Designing a minibinder against a Chitiniphilus ASCH domain-containing protein

Target sequence: MDSMTPSQRTYWQAFLRDTGRPLDTPFYGCDVIGDTRELIAELMALVLSGKKRATTSCLAEYETSGEAPPQVGSLTLLTDFDGNPACVIETTAVTPLRFCDMTFDLCQREGEDDCLESWVNNHQTFFGREGAAKGYPFTPESLVLFEDFEVVYPPAS

Starting binder sequence: MEELIELIEEFLALAQEGDPGNEEELEELADEIEDEMYDIAGPEDNDYKFSEDEKRKLRRMAILIKIAIQYVDSESIKSKLEKILAQIKAALQ

Folding the sequences together gives this model.
């Protein structure tokens, strides 16, 4: 049983009311993008500004945890490091590829890097660190899921 | 199990190309995947229990098949993939 905190549940319910969605609208889960307080805050700012419209996850994370990855239509409550809700995103596409086959056409939508080399260096470091922490290997041949998304709440100003 | 994973990855890569001319090859791959899955978790009613490493591989297969279904237009091929997905999920229980 997934347990939202009271503030997360209040935020989710407000999302449903404010967007006119049914009470039984599927909830994928709560998540953070990034692995440290500083990185999570930085990436959240990019999401909320509209610069970050995609994220990349390593397939092995889901294999190891047993969680299903988001699919097209999944609604995720994004939080800060402390679990405070910040927005709801909707997954609009999931593109599997090997890490080494990433292109700038894709990764530029993450809004984090101004060239492919920068994205590769930063994400190889990130996935290496996350894999070590979560118990999975990461190599350039590892499959990743490139996930396009839209912020669906709060509404754009 | 490695051979099955390779077939699924090959299927997904081909399906992602989005070329309607690949439908026959996709169907052949789906048939091969179905045959390999049968060999791993076929109708032989045994109490085989998968190791944690094997379960991780089954979860990888389930994830990849579920994504592959979203890339396929053919209802016949989708039906085969959905049956394979159900077999994988049953094996994980």
């Amino acid at each position: 049983m997934d347990s939202m905190t009271p503030s997360q549940r209040t935020y989710w319910q407000a999302f449903l009311r404010d967007t006119g969605r049914p009470l039984d609208t599927p909830f994928y889960g709560c998540d953070v993008i990034g692995d440290t307080r500083e990185l999570i805050a930085e990436l959240m700012a990019l999401v909320l500004s509209g610069k970050k419209r995609a994220t990349t996850s390593c397939l092995a994370e889901y294999e190891t945890s047993g969680e299903a990855p988001p699919q097209v239509g999944s609604l995720t409550l994004l939080t800060d490091f402390d679990g405070n809700p910040a927005c709801v995103i909707e997954t609009t596409a999931v593109t599997p590829l090997r890490f080494c086959d990433m292109t700038f056409d894709l990764c530029q939508r993450e809004g984090e890097d101004d060239c492919l080399e920068s994205w590769v260096n930063n994400h190889q470091t990130f996935f290496g660190r996350e894999g070590a922490a979560k118990g999975y290997p990461f190599t350039p041949e590892s499959l990743v899921l490139f996930e396009d998304f839209e912020v669906v709440y709060p509404p754009a100003s | 199990m490695e051979e099955l994973i390779e077939l699924i990855e090959e299927f997904l890569a081909l399906a992602q190309e989005g070329d309607p001319g690949n439908e026959e090859e996709l169907e052949e791959l789906a048939d091969e995947i179905e045959d390999e899955m049968y060999d791993i978790a076929g109708p032989e009613d045994n109490d085989y229990k998968f190791s944690e490493d094997e379960k991780r591989k089954l979860r990888r297969m389930a994830i990849l098949i579920k994504i592959a279904i979203q890339y396929v237009d053919s209802e016949s091929i989708k039906s085969k993939l959905e049956k394979i997905l159900a077999q994988i999920k049953a094996a994980l229980q």

The structures and binding changes described here are computed predictions, not measurements.

Step 1. Consider L12->F with K66->R, a pair predicted to weaken binding relative to the starting design, our first baseline. In binder helix 1, phenylalanine rests against target P96 as leucine does. In helix 3, the lysine's hydrogen bond to target Q71 gives way to an arginine that only grazes A68, P69 and Q71. Binder E9, Q16 and L64 also lose some packing. Either larger side chain may disturb the fit, and neither is kept.

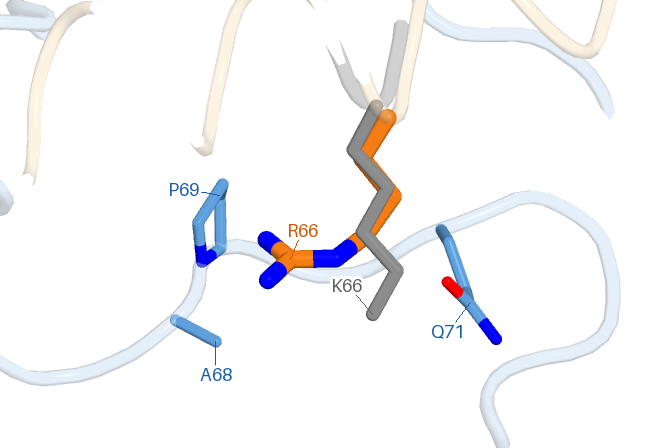
K66->R near target A68, P69 and Q71, with the old side chain gray, the new one orange and target residues blue. These views use one predicted model apiece and draw its polar contacts as dashes; the description keeps to bonds found in a majority of the models.

Step 2. The R56->N, R59->Q variant should, by prediction, bind far less tightly than the baseline. Both arginines lie in helix 3 and reach the target's helical residue E63: R56 leans against it, while R59 hydrogen-bonds to its backbone and touches G66. The variant cannot be placed reliably on the target, so its contacts are unknown. Long, positive side chains plausibly suit this acidic spot better than shorter, neutral ones. The baseline stands.

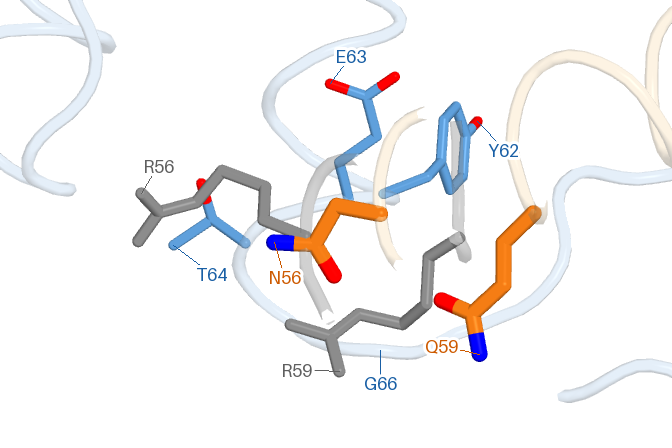
R56->N and R59->Q beside target Y62, E63, T64 and G66.

Step 3. Given R56->L and Y71->L, the model expects greatly diminished binding. Leucine 56 still lies against target E63, though without a positive charge. At binder position 71, also in helix 3, tyrosine hydrogen-bonds to the backbone of target V94 in a strand, whereas leucine has no polar side-chain group and finds no lasting partner. Binder R59 also loses its hydrogen bond, and L64 its contact with target L143. Both substitutions are dropped.

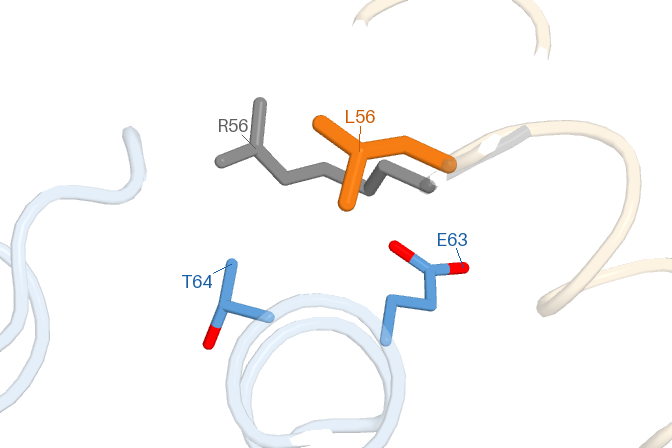
R56->L beside target E63 and T64.

Step 4. Consider E9->M with I63->Q, which is predicted to worsen binding sharply. Methionine extends the reach of binder position 9, in helix 1, from target L143 to P96 and L97 as well. In helix 3, however, I63 sits against target L59, Y62 and P69, and glutamine retains only P69. A polar amide on this hydrophobic patch is a likely cause, although the pair cannot be separated. The baseline is unchanged.

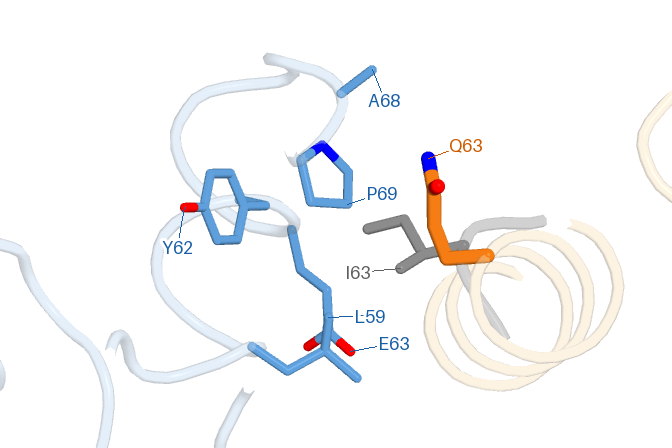
I63->Q among target L59, Y62, E63, A68 and P69.

Step 5. The L64->I variant is expected to bind about as well as the baseline. Both side chains at this helix 3 position touch target L59 and L143, and the loss of binder E9's contact with L143 has little apparent cost. The site seems to accept a differently branched hydrocarbon of equal size. With no clear gain, leucine stays.

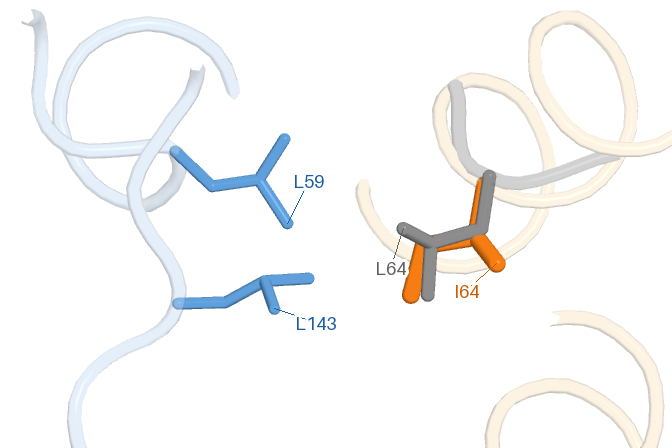
L64->I next to target L59 and L143.

Step 6. Given Y71->T, the model expects diminished binding. The hydrogen bond to the target V94 backbone disappears, and threonine makes no stable contact in its place. Binder Q16 also loses its hydrogen bond to target P96, and binder I67 its contact with L145. Threonine has a hydroxyl, but presumably cannot carry it far enough to reach the strand. This single substitution shows that tyrosine matters here, and Y71 is retained.

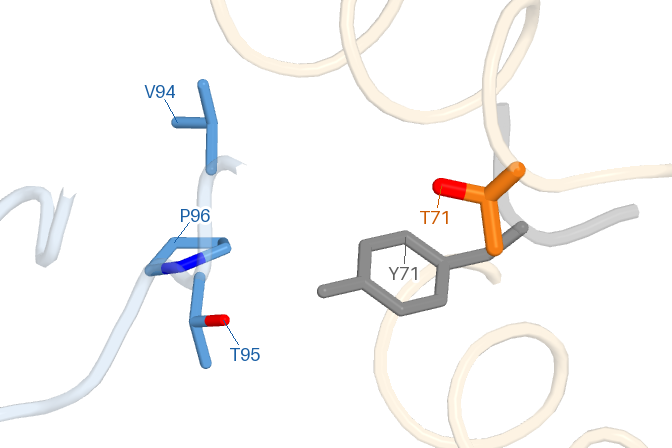
Y71->T opposite target V94, T95 and P96.

Step 7. Consider Q16->E with K66->L, predicted to weaken binding. In helix 1, Q16 touches target P96 and hydrogen-bonds to its backbone, whereas glutamate forms a salt bridge with target R98. Leucine 66 gives up the hydrogen bond to target Q71 and merely brushes P96. The binder now sits in a different pose, so the new salt bridge comes at the price of the original arrangement. Neither substitution is carried forward.

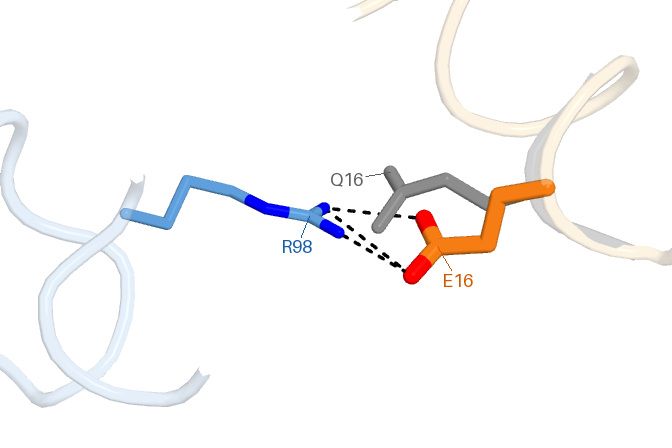
Q16->E near target R98, with the old binder overlaid on the new pose.

Step 8. The E9->L, E36->Q variant should, by prediction, bind more tightly than the baseline. Leucine 9 meets target L143 as glutamate does, but offers a hydrocarbon surface in place of a charge. Position 36, in helix 2, has no consistent target contact in either form. Elsewhere, binder E6 gains a salt bridge with target R98, Q16 moves its hydrogen bond from the backbone of P96 to that of V94, and L64 trades L143 for P96. Leucine's better match to a nonpolar neighbor is a plausible explanation, but its effect is not isolated. Both substitutions enter the new baseline.

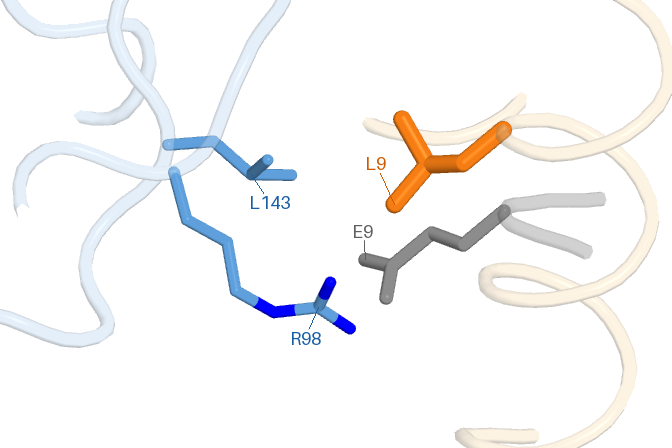
E9->L beside target R98 and L143.

Step 9. Given E6->D, the model expects essentially unaltered binding. The shorter acid in helix 1 preserves the salt bridge with target R98, which also gains a salt bridge from binder E2 and a contact from L9. Either acid appears able to reach this flexible arginine. The baseline keeps E6.

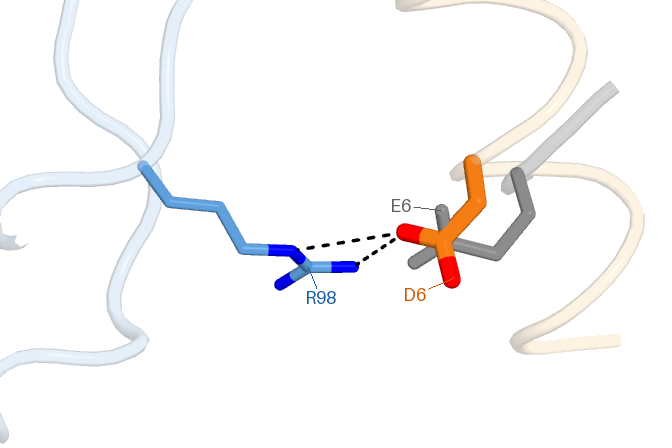
E6->D with target R98.

Step 10. Consider R60->A, which is predicted to improve binding. This helix 3 arginine touches target E63 and L143 and forms a salt bridge with E63, while alanine only skims L59, E63 and L143. Binder R59 loses its backbone hydrogen bond to E63, though it pairs with that residue's charge in the resulting design. Helix 1 gains contacts: binder E2 with target R98, I5 with L143, and L9 with P96. One reading is that a bulky, charged side chain beside the target's leucines costs more than its salt bridge returns. A60 joins the baseline.

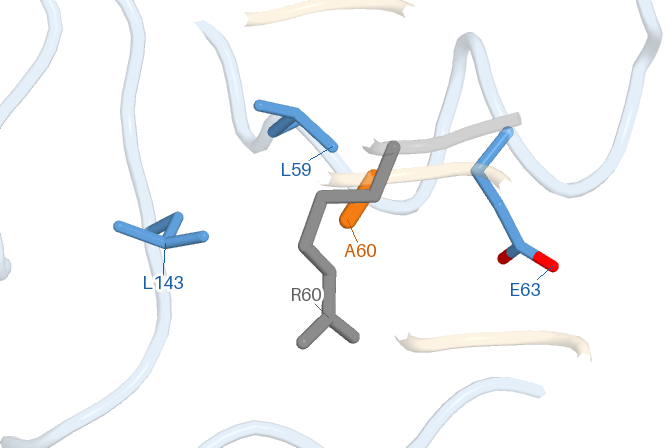
R60->A facing target L59, E63 and L143.

Step 11. The K57->G variant is expected to bind about as well as the baseline. Neither residue at this helix 3 position engages the target consistently, so no interaction is forfeited. Glycine generally destabilizes helices, but no cost to predicted binding shows here. K57 stays.

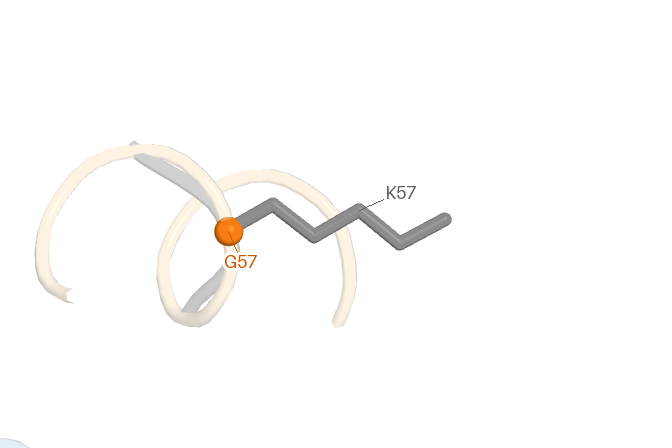
K57->G, with no target residue close enough to be drawn.

Step 12. Given L64->A, the model expects diminished binding. Leucine lies against target L59 and P96, whereas alanine makes only glancing contact with L59 and L143. The pose shifts, and although helix 1 finds new neighbors, binder I5 leaves L143, E6 loses its salt bridge, and Q16 loses its hydrogen bond to V94. Since isoleucine is tolerated in step 5, this position probably needs hydrophobic bulk to seat the binder. L64 remains.

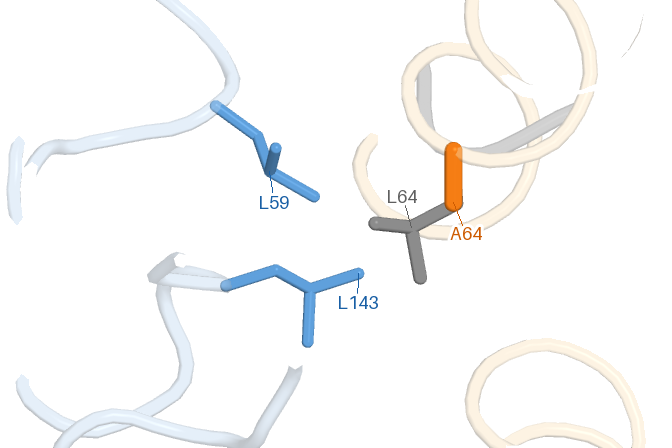
L64->A near target L59 and L143, with the old binder overlaid on the new pose.

Step 13. Consider L9->F with L64->V, predicted to weaken binding greatly. Phenylalanine keeps leucine's partners, target P96 and L143, while valine keeps P96 but loses L59. Binder E2, I5 and R56 also lose contacts with target R98, L143 and E63, respectively. The ring may crowd the interface, the valine may underfill it, or both. The baseline keeps both leucines.

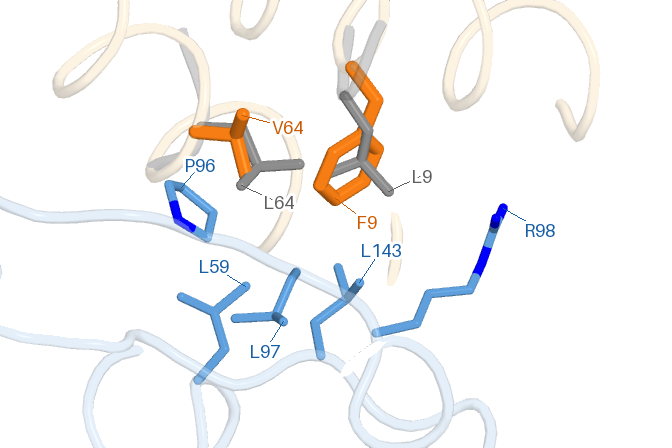
L9->F and L64->V among target L59, P96, L97, R98 and L143.

Step 14. The E6->A, L9->R variant should, by prediction, bind far less tightly than the baseline. Alanine removes position 6's salt bridge with target R98. Arginine 9 still touches L143 and pairs with target D101, but leaves P96 and brings a positive charge close to R98. Binder E2 loses its own bridge to R98, and I5 and I67 lose hydrophobic contacts. Repulsion and poorer packing probably outweigh the new ion pair, and the variant is set aside.

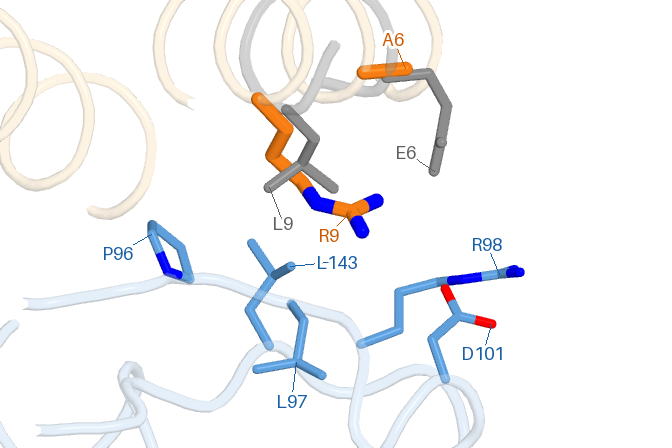
E6->A and L9->R near target P96, L97, R98, D101 and L143.

Step 15. Given R56->L and Y71->L, now on the current baseline, the model expects greatly diminished binding. Leucine 56 scarcely reaches target E63, and leucine 71 loses the hydrogen bond to the V94 backbone. Binder R59 loses its salt bridge with E63, and I63 parts from target Y62. New hydrogen bonds from binder A60's backbone and Q70 evidently do not compensate. As in step 3, the pair is dropped.

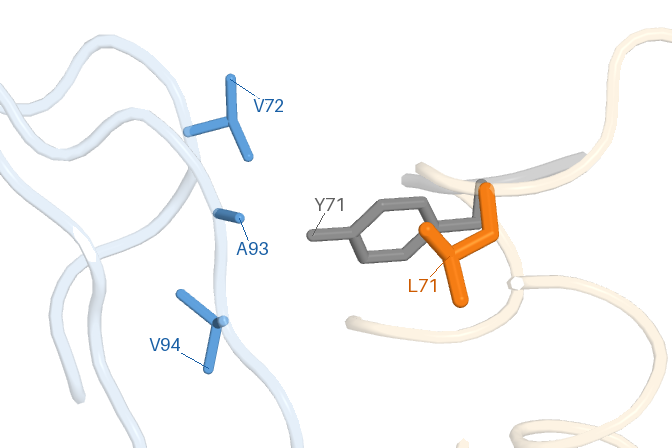
Y71->L opposite target V72, A93 and V94.

The best design is the baseline from step 10. It carries E9->L, E36->Q and R60->A, and is predicted to bind far better than the start, with a confidently modelled interface.

Final binder sequence: MEELIELILEFLALAQEGDPGNEEELEELADEIEDQMYDIAGPEDNDYKFSEDEKRKLRAMAILIKIAIQYVDSESIKSKLEKILAQIKAALQ

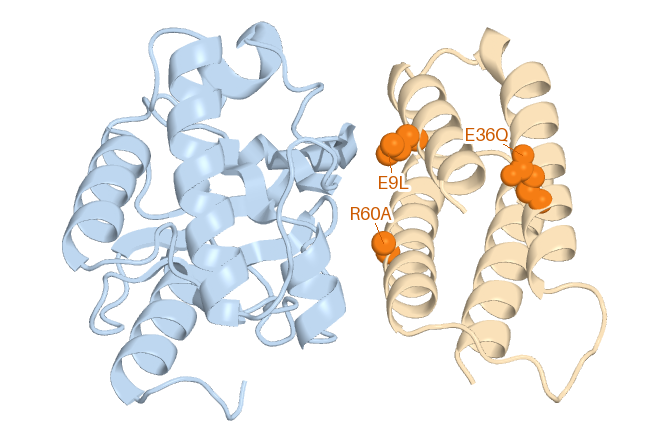
The final complex, with the target pale blue, the binder pale orange and side chains that differ from the start shown as orange spheres.

For this target, the predictions favor a hydrophobic center supplied by binder helices 1 and 3. Binder I5, L9 and L12 cover target L143 and P96, while I63, L64 and I67 cover L59, Y62, P69, V94, P96 and L145. Medium-sized aliphatic side chains appear to suit this surface, with leucine or isoleucine at 64, and neighboring position 60 does better with alanine than arginine.

Around that center, the predictions favor acids at binder positions 2 and 6 facing target R98, and arginines at 56 and 59 facing target E63. Binder Y71 and Q16 hydrogen-bond to the backbone of target V94, and Q70 to that of V72. The clearest things to avoid are alanine at 64 and a short replacement for Y71. Evidence from paired substitutions also argues, less directly, against a polar residue at 63, a positive or aromatic one at 9, and losing the arginines at 56 and 59.